User: A tyrosine on one of the target's helices meets both a side chain and the backbone of my minibinder. The target is a lipoxygenase domain-containing protein from fabids, possibly just one domain of it.

Target sequence: MSDCDQFSCFRDEEFSRQTLAGLNPYSIELVTEWPLKSKLDPEIYGPPESLITTELVEKEIKGCMTVNEALEGKRIFILDYHDLYMPFVNKVREIEGTTLYGSRTLFFLTEDGTLRPVAIELTRPPVGDKPQWKQAFTPTWAVEAR

Starting binder: SKEEEERFDAFIELVKSAAEVFDEYLRGEEGSSKASLLRRLRERVEKAAKEYPMVSRRFLIAAVHAARQVALARQ

Predicted structure:
Amino acid sequence: MSDCDQFSCFRDEEFSRQTLAGLNPYSIELVTEWPLKSKLDPEIYGPPESLITTELVEKEIKGCMTVNEALEGKRIFILDYHDLYMPFVNKVREIEGTTLYGSRTLFFLTEDGTLRPVAIELTRPPVGDKPQWKQAFTPTWAVEAR
Amino acid sequence: SKEEEERFDAFIELVKSAAEVFDEYLRGEEGSSKASLLRRLRERVEKAAKEYPMVSRRFLIAAVHAARQVALARQ
């Protein structure tokens, strides 16, 4: 929480996407497997389960459809850096005054063809005696917190 | 493996280098602009690509995006 509050996370991610559009690293991809789960070794990186749960997504799309319906309709997309960044998080944090997270951003494709962000998940792997830290943020929470 | 070690080194080195570019931009130093930021970041990616030719460009660009997180945390 101290490294990134929920409101700041959504604004920072949008700024990065707008600013870095000319540097095209990873594509937003269709979600074909649910629930979301890390493929990293849980003995090293902690619990593999995502906090972006069915309940969270269905709340954010407010009765539009169930997650299963959304998956069948190819309406759920993800920008997933979680497994890519997690091996580097602890080493990057050794750089003074820095932070890094394994991160996921989930999107819902609306009927008008817009990808709308639903959730951001941030994860820190275990380090020493500290267990994995993980938190999910949603746009509804960010708007209410304004 | 040798490849994993090089990817690790490339990621860390590029994160450090790109975070400096982001820091300067976020401080609003004279002459900083979005176009200058992108040009400087691309130069750092190209330098890393030459130093680590077996590491994919997509992976190097992902390190630049990680550097954004690093720089924002310092603010």

How do they fit together?

Advisor: All structures and effects on binding here are a prediction model's best guesses rather than measurements. That tyrosine, the target's Tyr85, touches the binder's Phe11 and Ala66 and hydrogen-bonds to the backbone of its Ala62. The binder has three helices. The first lies against the target's Phe88 and Lys91, the second against its Thr19 and Leu23, and the third crosses the site, reaching its Asp12 and the loop around Leu100.

User: What does p.Leu41Arg do in the second helix?

Advisor: It ranks lower than the start and is dropped. The binder's Leu41 grazes the target's Leu20 and Leu23, whereas the arginine variant has no reliable bound pose. A long, charged side chain probably sits poorly beside those hydrophobic residues.

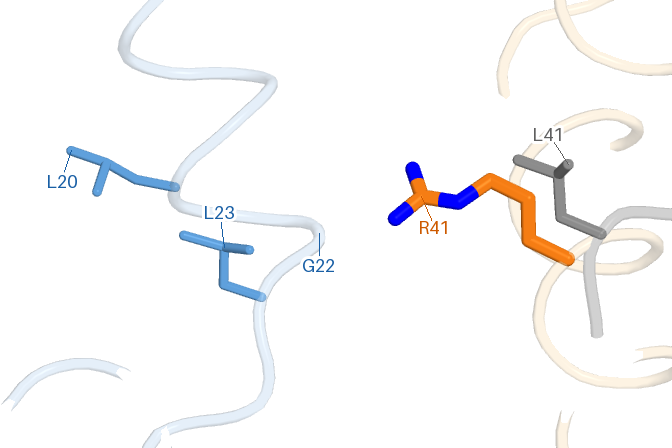
The p.Leu41Arg site by the target's Leu20, Gly22 and Leu23, with the old side chain gray, the new one orange and target residues blue. Throughout, dashed lines are the polar contacts of just the one model drawn; only those that persist from model to model count as bonds in the text.

User: And p.Asp23Ser, in the first helix?

Advisor: This ranks higher and becomes the best design so far. Neither aspartate nor serine keeps steady contact with the target, and the binder's Ile12 loses its contact with the target's Lys91, so the interface doesn't explain the gain.

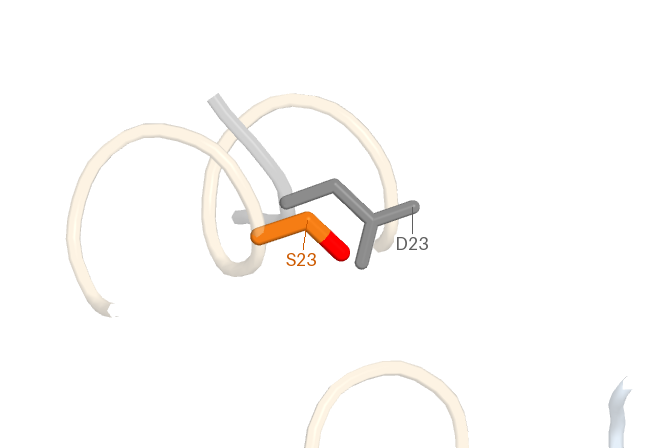
Close-up of p.Asp23Ser, with no target residue near enough to draw.

User: What about p.Phe8Glu + p.Arg58Lys + p.Arg68Glu on top of that?

Advisor: The variant ranks higher, and all three mutations carry forward. In the first helix, Glu8 keeps the phenylalanine's contacts with the target's Phe88 and Lys91 and adds a salt bridge to that lysine. In the third, Lys58 rests on the target's Tyr26, where arginine paired with its Glu29. Position 68 gives up a salt bridge and hydrogen bond to the target's Asp12, instead touching its Phe15 and hydrogen-bonding to its Ser16. The new charge pair may help, but no mutation can be credited alone.

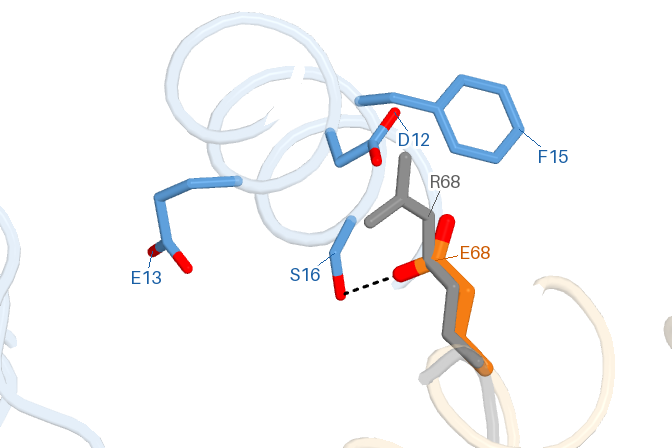
The p.Arg68Glu mutation with the target's Asp12, Glu13, Phe15 and Ser16.

User: How does p.Lys16Met + p.Ile61Met + p.Ala62Leu compare?

Advisor: It ranks lower than the best design so far. Met16, in the first helix, adds the target's Thr98 to an existing contact with Ile95. In the third, Met61 moves from the target's Asn24 to Leu23 and Pro25, while Leu62 spreads onto its Tyr26 and Tyr85. But the binder's Phe11 leaves Tyr85, its Phe59 leaves the target's Leu84, and its Arg42 loses a hydrogen bond to the backbone of the target's Gly22. The added bulk may push established contacts apart.

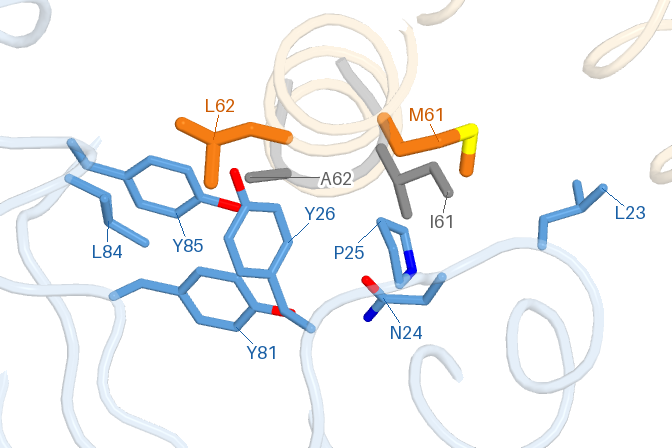
The p.Ala62Leu + p.Ile61Met pair among the target's Leu23, Asn24, Pro25, Tyr26, Tyr81, Leu84 and Tyr85.

User: What happens with p.Lys16Asp alone?

Advisor: The ranking falls, so lysine stays. It lies against the target's Ile95, while aspartate finds no steady partner. The binder's Leu41 and Arg74 also lose target contacts. A negative charge may be unwelcome here, or aspartate may weaken the helix.

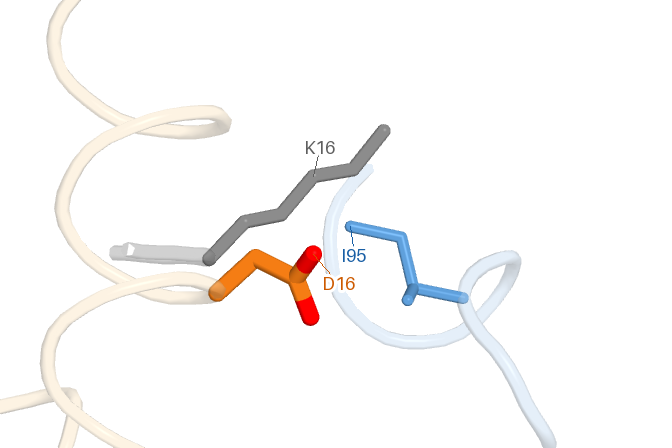
Close-up of p.Lys16Asp beside the target's Ile95.

User: And p.Glu8Gln + p.Arg42Asn + p.Phe59Trp, one in each helix?

Advisor: That ranks far lower, with no dependable pose. Glutamine cannot form Glu8's salt bridge to the target's Lys91. Asparagine is probably too short to reach the target's Gly22 as Arg42 does, and tryptophan may crowd its Leu84 and Phe88, where the binder's Phe59 fits. Any of these could be responsible.

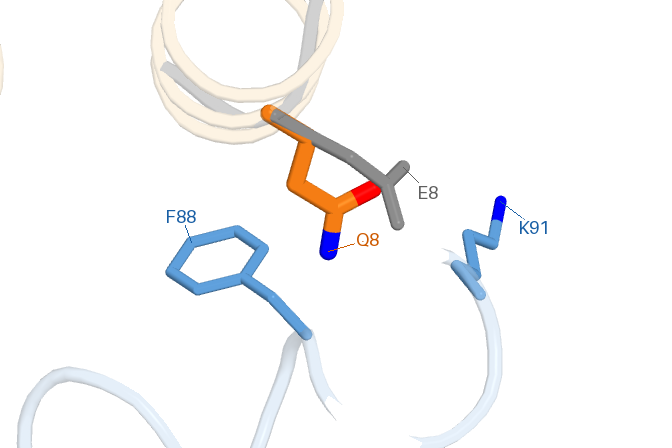
The p.Glu8Gln mutation, laid onto the earlier design's pose, with the target's Phe88 and Lys91.

User: What about p.Lys16Ser?

Advisor: It ranks about level and is not adopted. Serine only brushes the target's Ile95, while the binder's Phe11, Leu38 and Val64 pick up contacts elsewhere. Lysine's packing thus seems dispensable, which suggests that the aspartate variant suffers from something particular to aspartate, perhaps its charge.

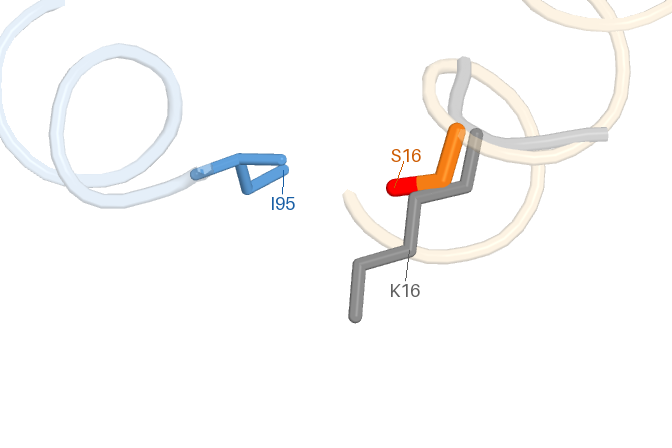
Close-up of p.Lys16Ser next to the target's Ile95.

User: How does the third helix take p.Ile61Pro + p.Val70Ala + p.Ala73Leu?

Advisor: The variant ranks far lower, and its placement is uncertain. Beforehand, the binder's Ile61 touches the target's Asn24, and its Val70 and Ala73 both meet the target's Thr98. Proline tends to break helices, making it a natural suspect, though shrinking one Thr98 partner and enlarging the other could also hurt.

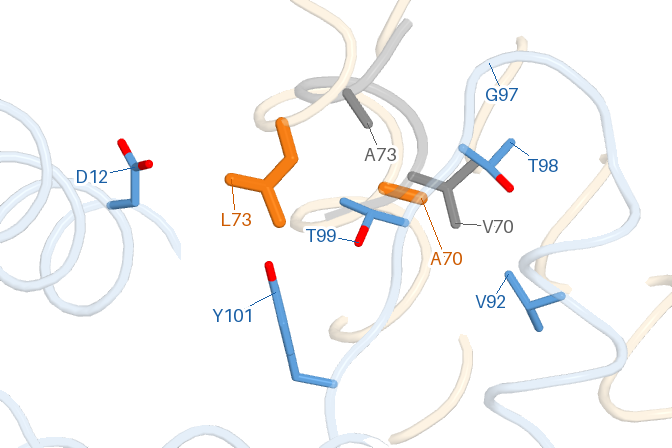
The p.Ala73Leu + p.Val70Ala pair, laid onto the earlier design's pose, near the target's Val92, Thr98, Thr99 and Tyr101.

User: And reversing a charge with p.Lys58Glu?

Advisor: Glutamate ranks lower, so Lys58 remains. The contact with the target's Tyr26 gives way to a faint one with its Asn24. The target's Glu29 is nearby and plausibly prefers a positive neighbour, such as lysine or the original arginine.

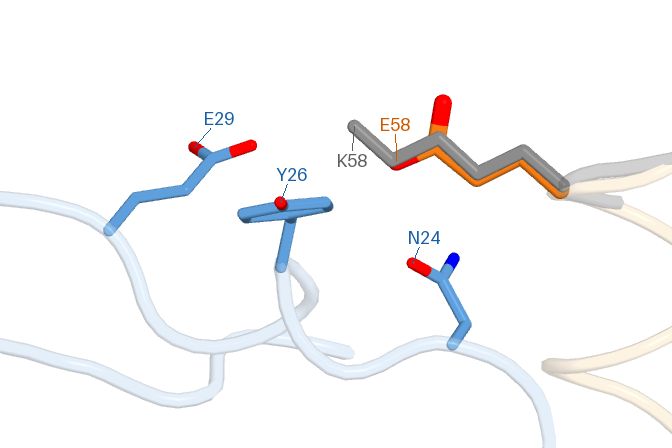
The p.Lys58Glu site with the target's Asn24, Tyr26 and Glu29.

User: What comes of p.Lys16Tyr + p.Ala62Gly + p.Leu72Glu?

Advisor: Together they rank far lower, and no convincing complex emerges. Tyrosine puts a ring where lysine meets the target's Ile95. Glycine removes the methyl group that Ala62 sets against the target's Tyr81 and Leu84, and may loosen the third helix. Further along, Glu72 puts an acid where leucine touches the target's Asp12, inviting repulsion. Their separate effects are unknown.

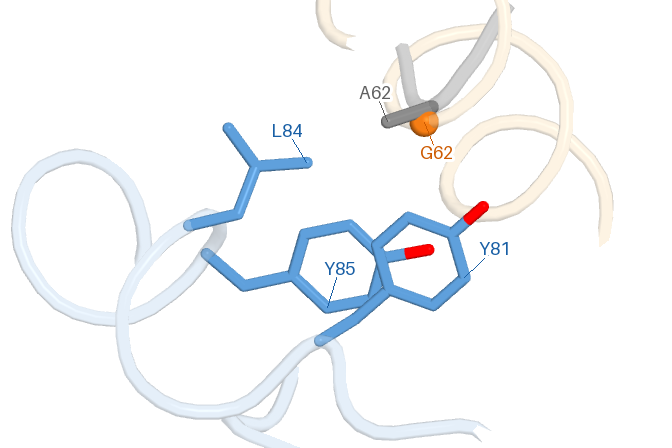
Close-up of p.Ala62Gly with the target's Tyr81, Leu84 and Tyr85.

User: What about p.Val64Tyr, also in the third helix?

Advisor: This single mutation ranks far lower. Valine just skims the target's Leu20 and Leu23, and with tyrosine the binder has no trustworthy pose. The likely reading is that the gap is too narrow for a large ring.

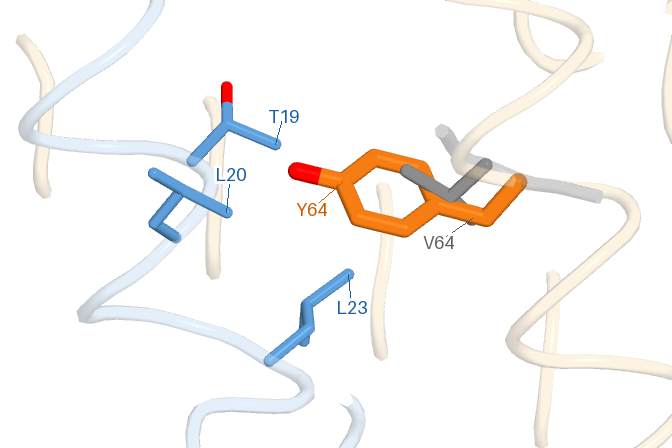
The p.Val64Tyr site by the target's Thr19, Leu20 and Leu23.

User: And p.Gln69Glu?

Advisor: It ranks lower, and glutamine is retained. Both side chains reach from the third helix to the target's Leu100, but only glutamine hydrogen-bonds to the backbone of its Tyr101. Glutamate has nearly the same shape but lacks the amide hydrogen-bond donor, which probably accounts for the drop.

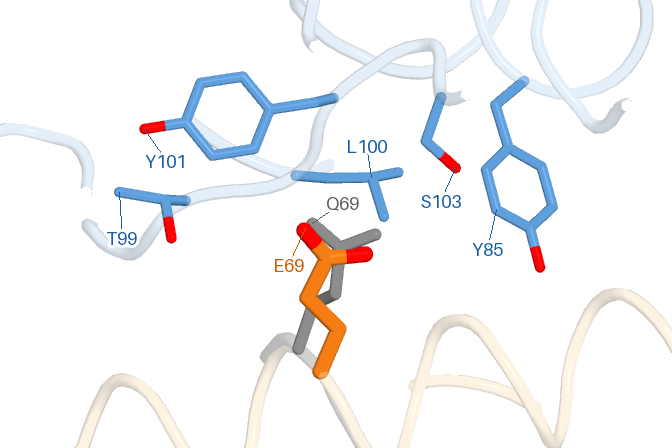
Close-up of p.Gln69Glu with the target's Tyr85, Leu100, Tyr101 and Ser103.

User: How about p.His65Arg, in the middle of that helix?

Advisor: Arginine ranks higher, giving a new best design so far. It keeps histidine's contacts with the target's Leu20 and Tyr81 and trades a hydrogen bond to that tyrosine for a salt bridge with the target's Glu13. The binder's Phe11 and Ile12 also reach the target's Val92. Arginine seems to suit a spot that is hydrophobic along the side and polar at the end.

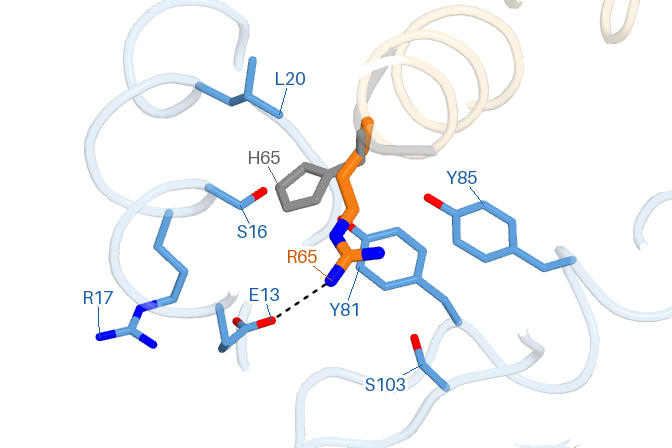
The p.His65Arg mutation among the target's Glu13, Leu20, Tyr81, Tyr85 and Ser103.

User: Does p.Leu38Ile matter in the second helix?

Advisor: It ranks lower, so leucine stays. Both isomers touch the target's Leu23, and the contacts offer no explanation.

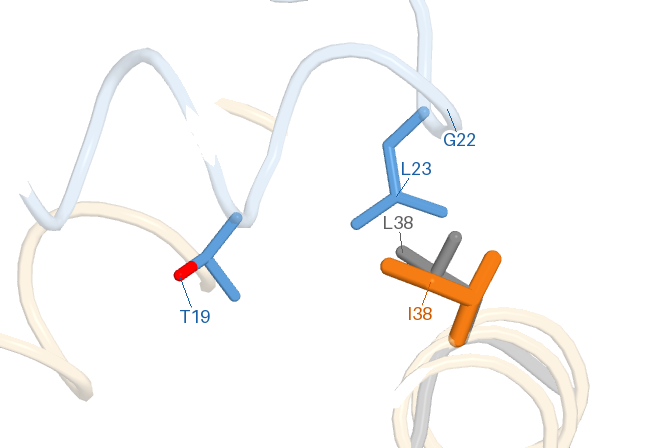
Close-up of p.Leu38Ile with the target's Thr19, Gly22 and Leu23.

User: And p.Leu38Thr?

Advisor: The ranking hardly moves, and the mutation is left out. Threonine only grazes the target's Thr19 and Leu23. The binder's Leu37 and Arg74 gain contacts, while its Phe22 loses one. Since threonine branches near the backbone as isoleucine does, branching alone cannot explain isoleucine's result.

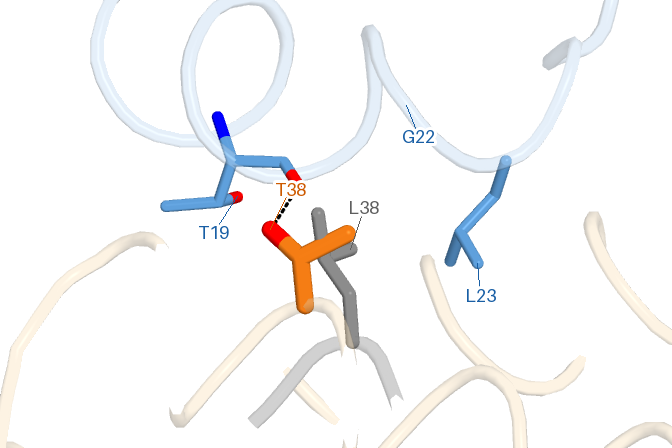
Close-up of p.Leu38Thr with the target's Thr19, Gly22 and Leu23.

User: What does p.Ile12Leu + p.Ile61Val + p.Glu68Phe do?

Advisor: This variant ranks higher and takes over as the best design so far. In the first helix, Leu12 sits more loosely than isoleucine against the target's Lys91 and Val92. In the third, the smaller Val61 keeps the target's Leu23 and exchanges Pro25 for Leu20 and Asn24. Phe68 gives up glutamate's hydrogen bond to the target's Ser16 but covers its Asp12, Phe15 and Ser16. Better hydrophobic fit along the third helix is a plausible cause, though no mutation is isolated.

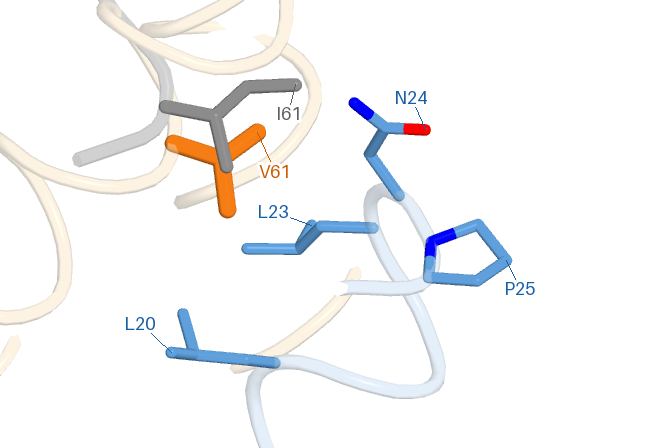
The p.Ile61Val site with the target's Leu20, Leu23, Asn24 and Pro25.

User: And p.Leu38Lys + p.Arg65Glu + p.Gln69Met?

Advisor: The combination ranks far lower and is set aside. Lys38 touches the target's Thr19 as leucine does. Arg65, which by now lies against the target's Tyr85 and hydrogen-bonds to its Ser103, becomes a glutamate that loses both contacts and sits near the like charge of its Glu13, despite a hydrogen bond to Tyr81. Met69 packs against the target's Leu100 and Tyr101 without glutamine's backbone bond. Repulsion and that missing bond fit the earlier results, but their shares can't be separated.

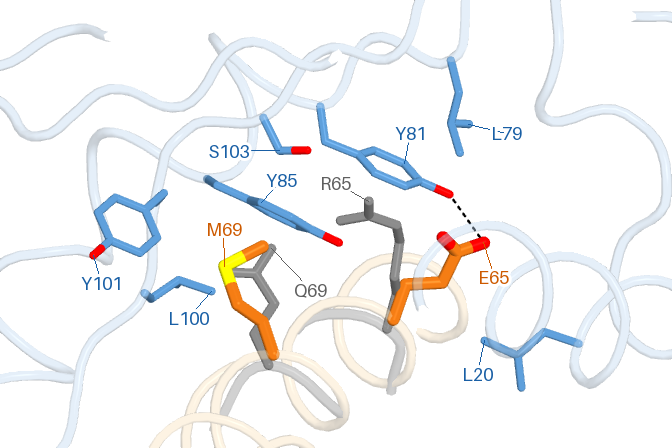
The p.Arg65Glu + p.Gln69Met pair with the target's Leu20, Tyr81, Tyr85, Leu100, Tyr101 and Ser103.

User: Which design is best overall?

Advisor: Relative to the start, it carries p.Phe8Glu + p.Ile12Leu + p.Asp23Ser + p.Arg58Lys + p.Ile61Val + p.His65Arg + p.Arg68Phe. It ranks far higher, and its predicted interface is confident.

Final binder: SKEEEEREDAFLELVKSAAEVFSEYLRGEEGSSKASLLRRLRERVEKAAKEYPMVSRKFLVAAVRAAFQVALARQ

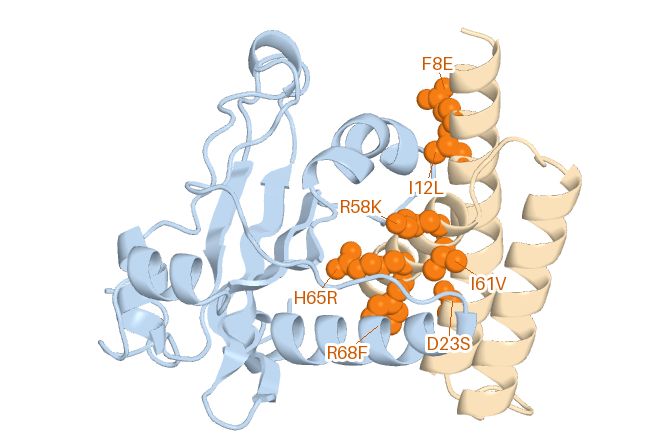
The final complex, with the target pale blue, the binder pale orange and side chains that differ from the start as orange spheres.

User: So what does this target want from a binder?

Advisor: The predictions favor a closely fitted third helix with small side chains at binder positions 61, 62 and 64, facing the target's Leu20, Leu23 and Tyr81. They favor arginine at 65, a hydrogen-bond donor at 69 for the backbone of the target's Tyr101, and a positive residue at 58 near its Tyr26 and Glu29.

The best design also sets Phe11 and Phe59 against the target's Phe88, Glu8 against its Lys91, Arg42 against its Gly22 and Phe68 against its Phe15, although none of these is tested alone.

On the binder, the predictions argue against a large ring at 64, arginine at 41, isoleucine at 38 and acids at 16, 58 or 69. With less certainty, because they occur only in combinations, they also disfavor an acid at 65 or 72, and extra bulk, proline or glycine around 61 and 62.